Q: The target is a Bifidobacterium protein annotated as a chaperone activity ATPase, possibly just one domain of it: MATYNPIDDISSKFSITFPEKVKVLKDESETSFHGDGFRYYRIAIADNEEVTDTVLDDESYSTGNLTEDDKSIIAGTIAEFDLDVQPSALYGRPHKTVFNGYDTLVIIKGSQNNEFYLFESIL

The starting design is a nanobody: QVQLQESGGGLVQAGGSLRLSCKASGIDLQEYNTTWYRQAPGKERELVALINPNNRTVTVDSVKGRFTISRDNVQNTVYLEMNNLKPEDTAVYYCNANPNPRGTSYWGQGTQVTVSS

Here is the predicted structure of the unmutated complex.
């Protein structure tokens, strides 16, 4: 019997590696029958968890502007799930965008502890 | 063939109100995420408010409680009602229609809002 783990699914889909111990704090991933649409996760890692050579590596994040597409994915996801987070609180934070064809993953560092926002747009 | 036409901008004193309109042709805004952005001189473009096909909305903190986004599906028009305007709201306001997730975005030409102190 296979156990669903959204981090493993994301890792396989985008060909990326997460740290070994990732806790899923929030999972809003039920969008459509065909699996397309928006998905939202909040995750956390231990304060001393090694992130080198993972997608969460601190040196790989951008502090520049999010693209128009990334902003649209974030705001659209917040609207879809009526999330209790403001887009403006996320737009100025370190971020990273990963693509797999038309599918997009936007990762945003949280303000506290080793927490991250994951915004997934599946086409 | 697709056009988004913004209107309703202008010069207003602080504390005043304006209502911006984004009228679409060639697409049905009910099928799109429609977003108001603004860009002040020397600043980066910022999202202000979004309305999705299901009438759910997002409004950024800087304008929350003062700005309201809405859609009239009969008129194929999205509105931004701006109340208690402040000088920092001075910007060119742009309408954007984006078929979620990464489809082609459509942009209007922008409408200037100037709030005098």
């Amino acid at each position: 019997m296979a156990t669903y783990n959204p981090i493993d699914d994301i890792s396989s889909k985008f060909s990326i590696t997460f740290p070994e111990k990732v806790k899923v704090l929030k999972d809003e991933s039920e969008t459509s029958f065909h699996g397309d649409g928006f998905r939202y996760y909040r995750i956390a890692i231990a304060d001393n968890e090694e992130v080198t050579d993972t997608v969460l590596d601190d040196e790989s994040y951008s502090t520049g502007n999010l693209t128009e597409d990334d902003k649209s994915i974030i705001a659209g996801t917040i609207a879809e799930f009526d999330l209790d987070v403001q887009p403006s609180a996320l737009y100025g934070r370190p971020h990273k965008t990963v693509f797999n064809g038309y599918d997009t993953l936007v990762i945003i560092k949280g303000s506290q502890n080793n927490e991250f926002y994951l915004f997934e747009s599946i086409l | 063939q697709v056009q988004l036409q913004e209107s309703g901008g202008g010069l207003v004193q602080a504390g005043g109100s304006l209502r911006l309109s984004c009228k679409a042709s060639g697409i049905d805004l009910q099928e799109y995420n429609t977003t108001w952005y603004r860009q002040a001189p020397g600043k980066e473009r910022e999202l202000v408010a979004l309305i999705n096909p299901n009438n759910r909305t997002v409004t950024v903190d800087s304008v929350k409680g003062r700005f309201t986004i809405s859609r009239d599906n009969v008129q194929n028009t999205v509105y931004l009602e701006m109340n208690n305007l402040k000088p920092e709201d001075t910007a060119v306001y742009y309408c954007n229609a984006n078929p979620n997730p990464r489809g082609t975005s459509y942009w209007g030409q922008g409408t200037q809002v100037t709030v005098s102190s």

How does it sit on the target?

A: It has no reliable predicted placement. All structures and outcomes here are computed, and none comes from a binding measurement. Residues are numbered sequentially along each chain, without an antibody numbering scheme.

Q: Does the nanobody bind better with N52->S in CDR2?

A: No, it is predicted to bind worse. Neither version settles convincingly on the target, so contacts cannot explain why.

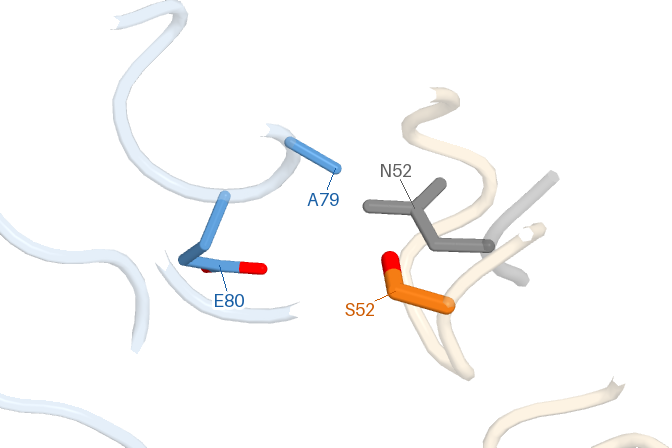
N52->S near target A79 and E80, with the old side chain gray, the new one orange and target residues blue. The close-ups each come from a single predicted structure, whose polar contacts are dashed; a bond that most other predictions lack is treated as absent in the text.

Q: How do N33->V in CDR1 and N100->E in CDR3 affect affinity?

A: Predicted affinity decreases. One amide becomes hydrophobic and the other acidic, but the placement remains uncertain and neither mutation can be singled out.

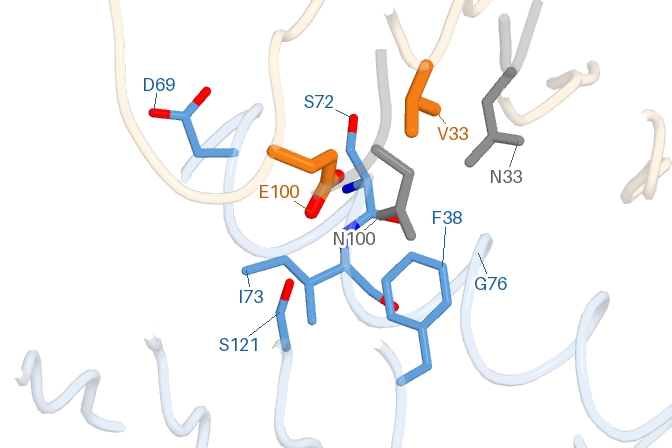
N33->V and N100->E with target F38, D69, S72 and I73.

Q: What is your best estimate for R56->W in CDR2 with N100->L?

A: Binding weakens, by this prediction. Both mutations add hydrophobic surface, yet no dependable interface emerges to interpret.

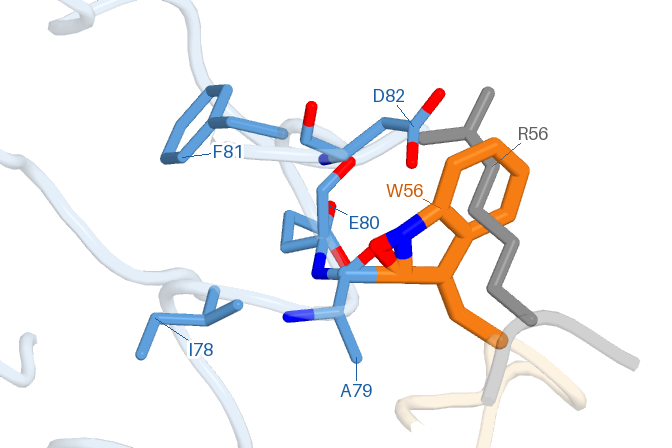
R56->W with target residues I78 to D82.

Q: Do L50->M and R56->I, both in CDR2, make the binder less sticky?

A: Yes, it is predicted to be less sticky. The placement is again too uncertain to supply a reason, and the starting sequence remains the working design.

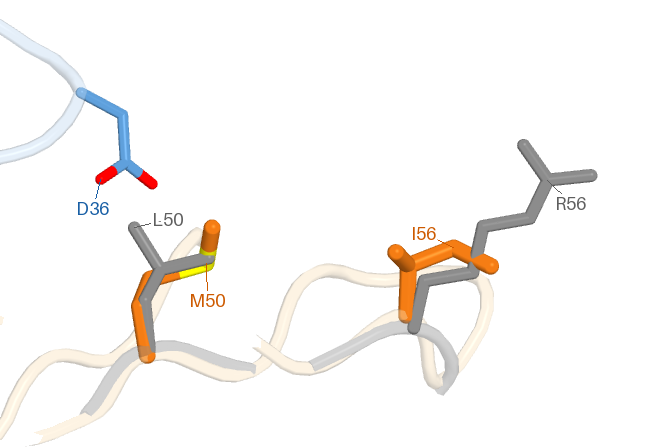
L50->M and R56->I with target D36, the old binder overlaid on the new pose.

Q: Does it bind better with G103->R in CDR3?

A: Yes, predicted binding is better, and this candidate becomes the working design. The binder now has a defined placement, with R103 forming a salt bridge to target D69, hydrogen-bonding to T104 and resting against F99 and Y102. Glycine has no side chain to offer. Arginine plausibly anchors the loop because its charged tip suits the acid while its long stem suits the aromatic rings.

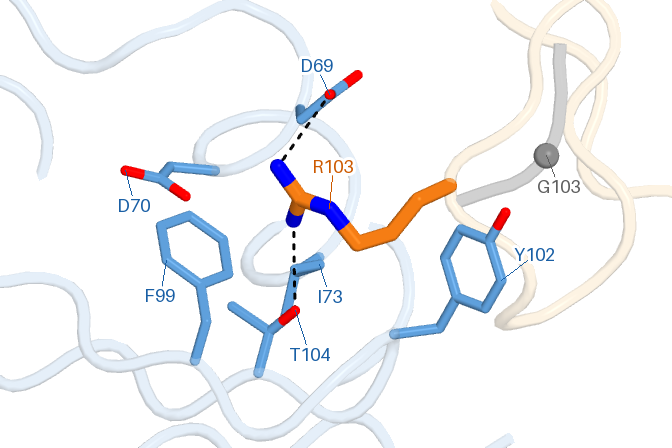
G103->R with target D69, F99, Y102 and T104.

Q: On this background, what does N52->S do to affinity?

A: Predicted affinity decreases sharply, so N52 stays. The asparagine only grazes target A79 and E80, yet with serine the binder loses its defined placement. Such slight contacts do not explain so large a drop.

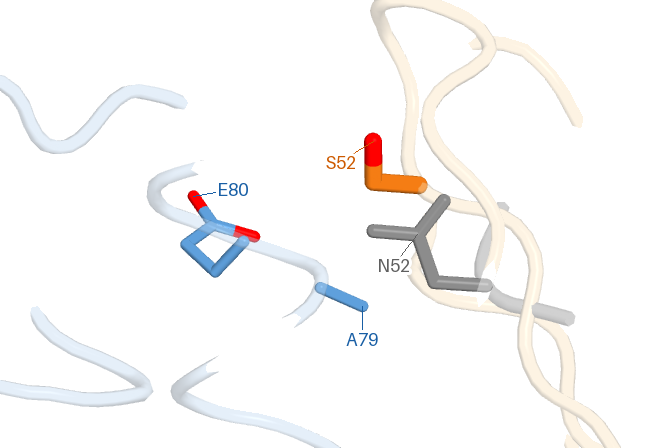
N52->S beside target A79 and E80.

Q: Would V58->L in CDR2 with P101->F in CDR3 strengthen, weaken or preserve binding?

A: They strengthen it, by this prediction, and both carry forward. Binder V58 lies against target I78, A79 and P87, while leucine meets A75, A79 and P87. F101 touches target L123, as proline does.

Elsewhere, binder N33 gains hydrogen bonds to target S72 and binder N52 gains one to the target's G76 backbone, while the binder's R45 backbone loses one to target K71. The benefit may come from a reseating of the whole interface, and it cannot be assigned to either mutation alone.

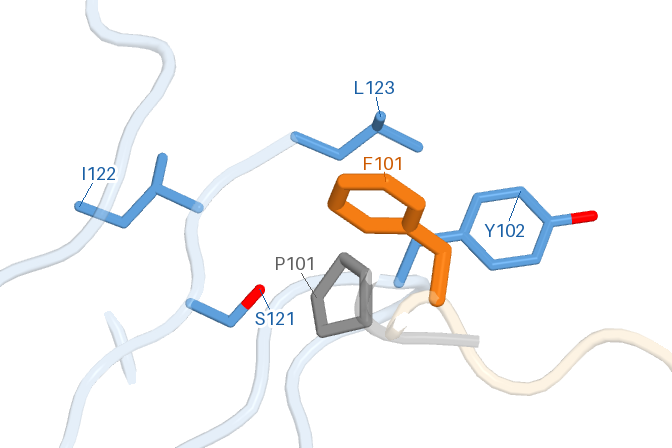
P101->F with target Y102, S121, I122 and L123, the old binder overlaid on the new pose.

Q: With P99->S and S105->N in CDR3, does it become less sticky?

A: No, it is predicted to be stickier, and both join the working design. Neither old residue has a lasting target contact, whereas S99 brushes target D69 and N105 rests against E68. Binder L58 also reaches target I78, and binder N98 and R103 gain hydrogen bonds to target S72 and the G101 backbone, respectively. Removing proline may let the loop settle, though the new asparagine could matter as much.

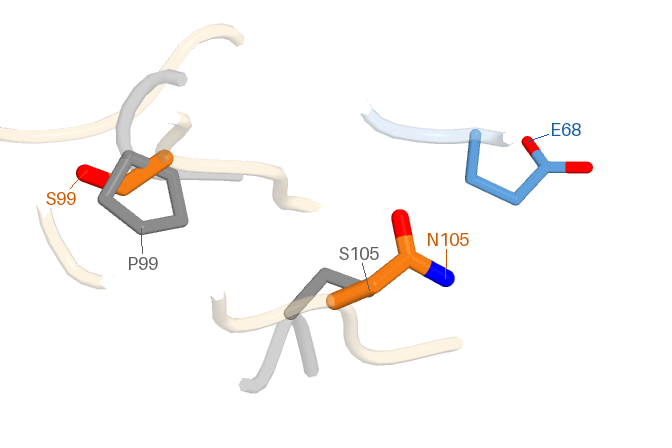
P99->S and S105->N with target E68.

Q: Is binding better with N98->I and F101->W in CDR3?

A: No, it is computed to be worse. Binder N98 hydrogen-bonds to target D69 and S72, and isoleucine, though it touches E68 and S72, cannot replace those bonds. Tryptophan simply keeps the contact with target L123, and binder N105 leaves target E68. The lost hydrogen bonds are a likely cause, although the mutations are not separated.

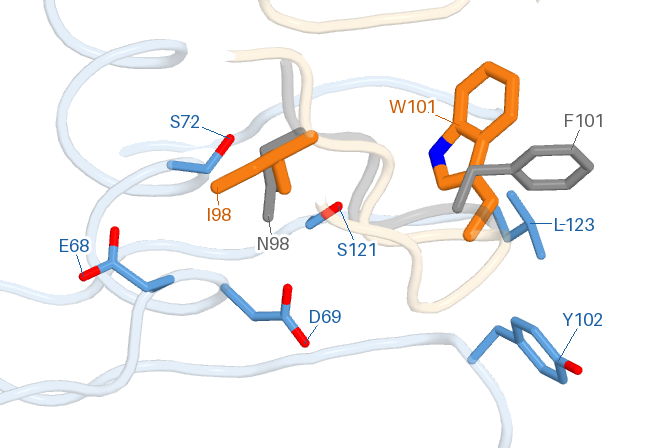
N98->I and F101->W with target E68, D69, S72 and L123.

Q: What is the effect on affinity of S99->E with R103->Y?

A: Modelled affinity decreases. Binder R103 lies against target F99 and Y102 and bonds to the G101 backbone, whereas tyrosine only skims D69 and Y102. Binder E99 finds no steady partner. The binder's N33, N100 and N105 each lose a contact too, though N100 gains target F38. Removing a positive charge while adding a negative one probably suits this acidic surface poorly.

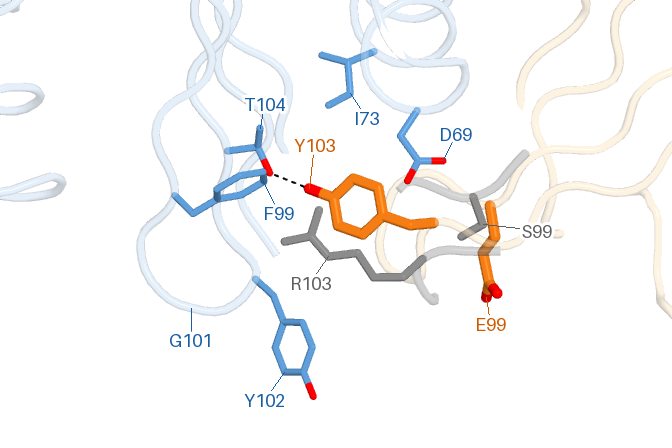
S99->E and R103->Y with target D69, F99, G101 and Y102.

Q: What is your estimate for F101->R alone?

A: It preserves binding, by this prediction, so the working design keeps F101. Arginine retains the contact with target L123 and adds a salt bridge to D36 and a hydrogen bond to the H34 backbone. The cost of stripping water from the charges may offset these additions.

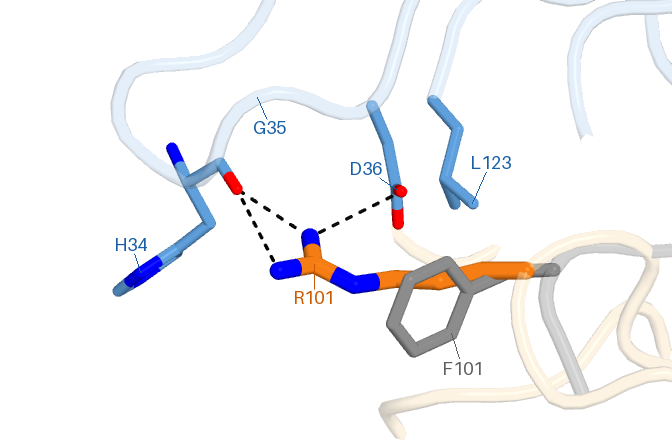
F101->R with target H34, G35, D36 and L123.

Q: Does N55->A in CDR2 make it less sticky?

A: No, it is predicted to be about equally sticky, and the mutation is not kept. Neither side chain holds a steady contact with the target, which fits the lack of effect.

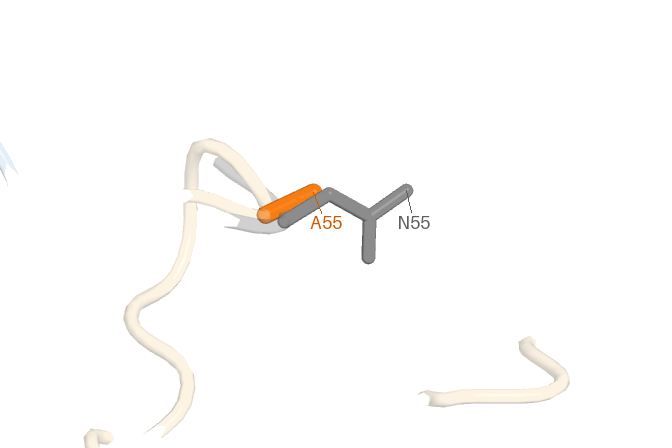
N55->A, with no target residue near enough to draw.

Q: Does the current working design bind better with N52->S?

A: No, predicted binding is about the same, and N52 stays. Here asparagine and serine both hydrogen-bond to target E80. Since this mutation hurts in the earlier backgrounds, its effect seems to depend on how well the rest of the interface holds the binder in place.

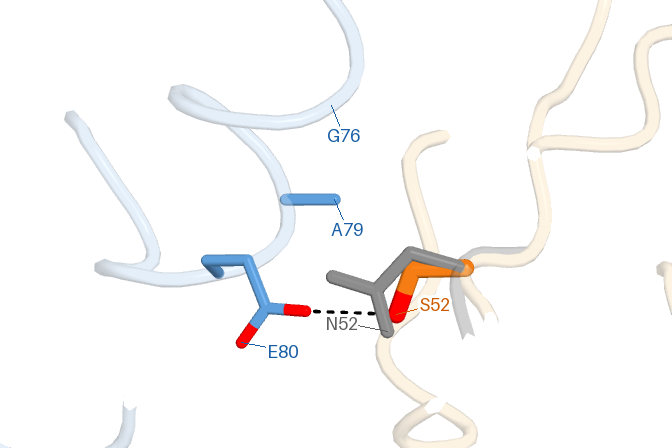
N52->S with target G76, A79 and E80.

Q: How does affinity respond to N100->L together with F101->R?

A: Predicted affinity increases, and this candidate becomes the working design. Leucine gives up the hydrogen bond from binder N100 to target S121, keeps the contact with I73 and adds D69. At binder position 101, contact with target L123 gives way to a salt bridge with D36. Binder R103 shifts from target F99 and G101 to a salt bridge with D69 and hydrogen bonds with T104 and the Y102 backbone.

Because F101->R alone changes little, the leucine appears to matter, either by itself or with the arginine. A hydrophobic side chain is a plausible match for target I73.

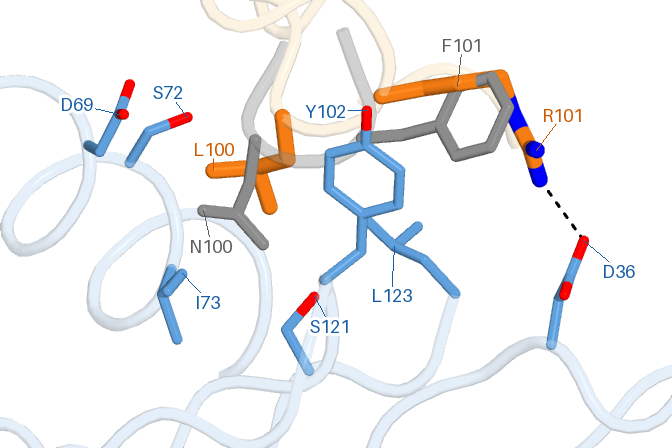
N100->L and F101->R with target D36, D69, I73, S121 and L123.

Q: Would you expect N54->Y with R56->I, in CDR2, to strengthen, weaken or preserve binding?

A: They weaken it, by this prediction. Binder N54 hydrogen-bonds to target E80, and binder R56 to that residue's backbone. Both bonds disappear, with tyrosine lying against target H34 and isoleucine merely touching A79 and E80. Binder N52 loses its bond to E80 as well, and the binder's N33 and L50 each lose a contact. New contacts from binder L100 to target F38 and binder W107 to target E68 do not compensate, which suggests that the polar network around E80 matters.

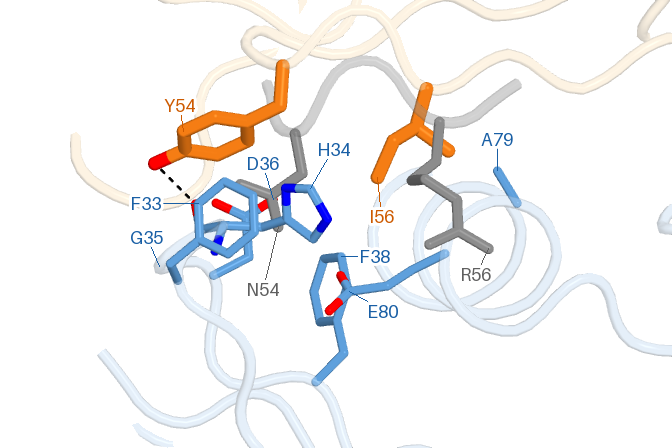
N54->Y and R56->I with target H34, F38, A79 and E80.

Q: Is the binder less sticky with R56->K?

A: No, it is predicted to be about as sticky, and R56 stays. Lysine keeps the positive charge and the contacts with target A79 and E80, but lacks the backbone hydrogen bond. Binder R103 also loses its salt bridge and hydrogen bonds, so those individual bonds may be dispensable.

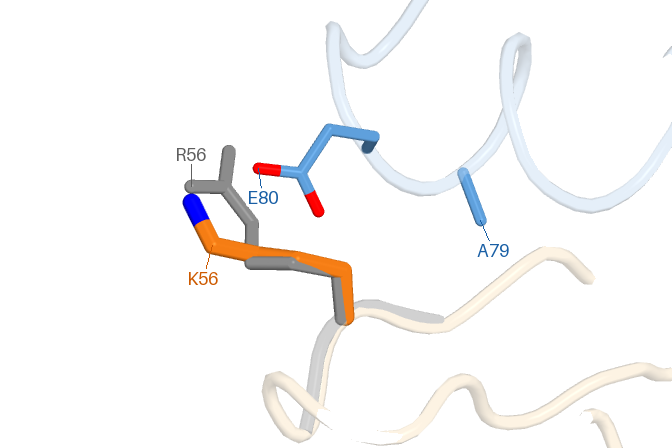
R56->K with target A79 and E80.

Q: Which design comes out best overall?

A: The one carrying V58->L, P99->S, N100->L, P101->R, G103->R and S105->N. It has a confidently modelled interface and is predicted to bind far better than the start. Its sequence is: QVQLQESGGGLVQAGGSLRLSCKASGIDLQEYNTTWYRQAPGKERELVALINPNNRTLTVDSVKGRFTISRDNVQNTVYLEMNNLKPEDTAVYYCNANSLRRRTNYWGQGTQVTVSS

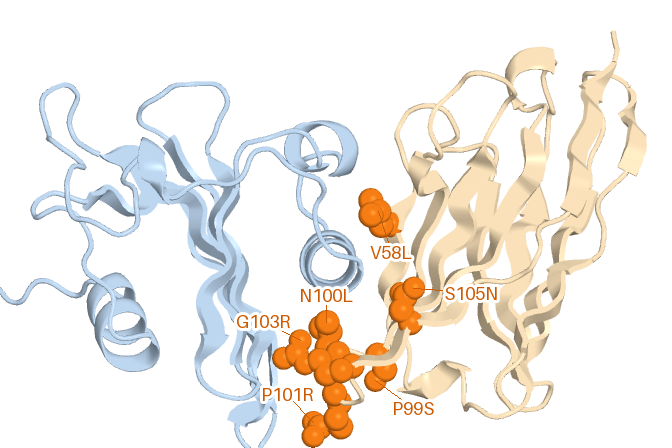
The final complex, with the target pale blue, the binder pale orange and side chains that differ from the start as orange spheres.

Q: What does this target want from a binder?

A: In CDR3, the predictions favor arginine at 103, near target D69, Y102 and T104, the only mutation that helps when made alone. They also favor leucine at 100 against target I73, paired with arginine at 101 facing target D36. Asparagines at binder 33 and 98 supply hydrogen bonds to target S72, and another at 105, introduced with serine at 99, meets target E68.

In CDR2, they favor leucines at 50 and 58 over the target's nonpolar patch around A75, hydrogen-bond donors at 52 and 54 for target E80, and a long, positive side chain at 56. Binder position 55 tolerates alanine.

The predictions disfavor candidates that swap the polar partners of target D69, S72 and E80 for hydrophobic side chains or add acidic residues to CDR3, although that evidence comes from paired mutations. Shortening binder N52 is risky unless the surrounding interface is already well established.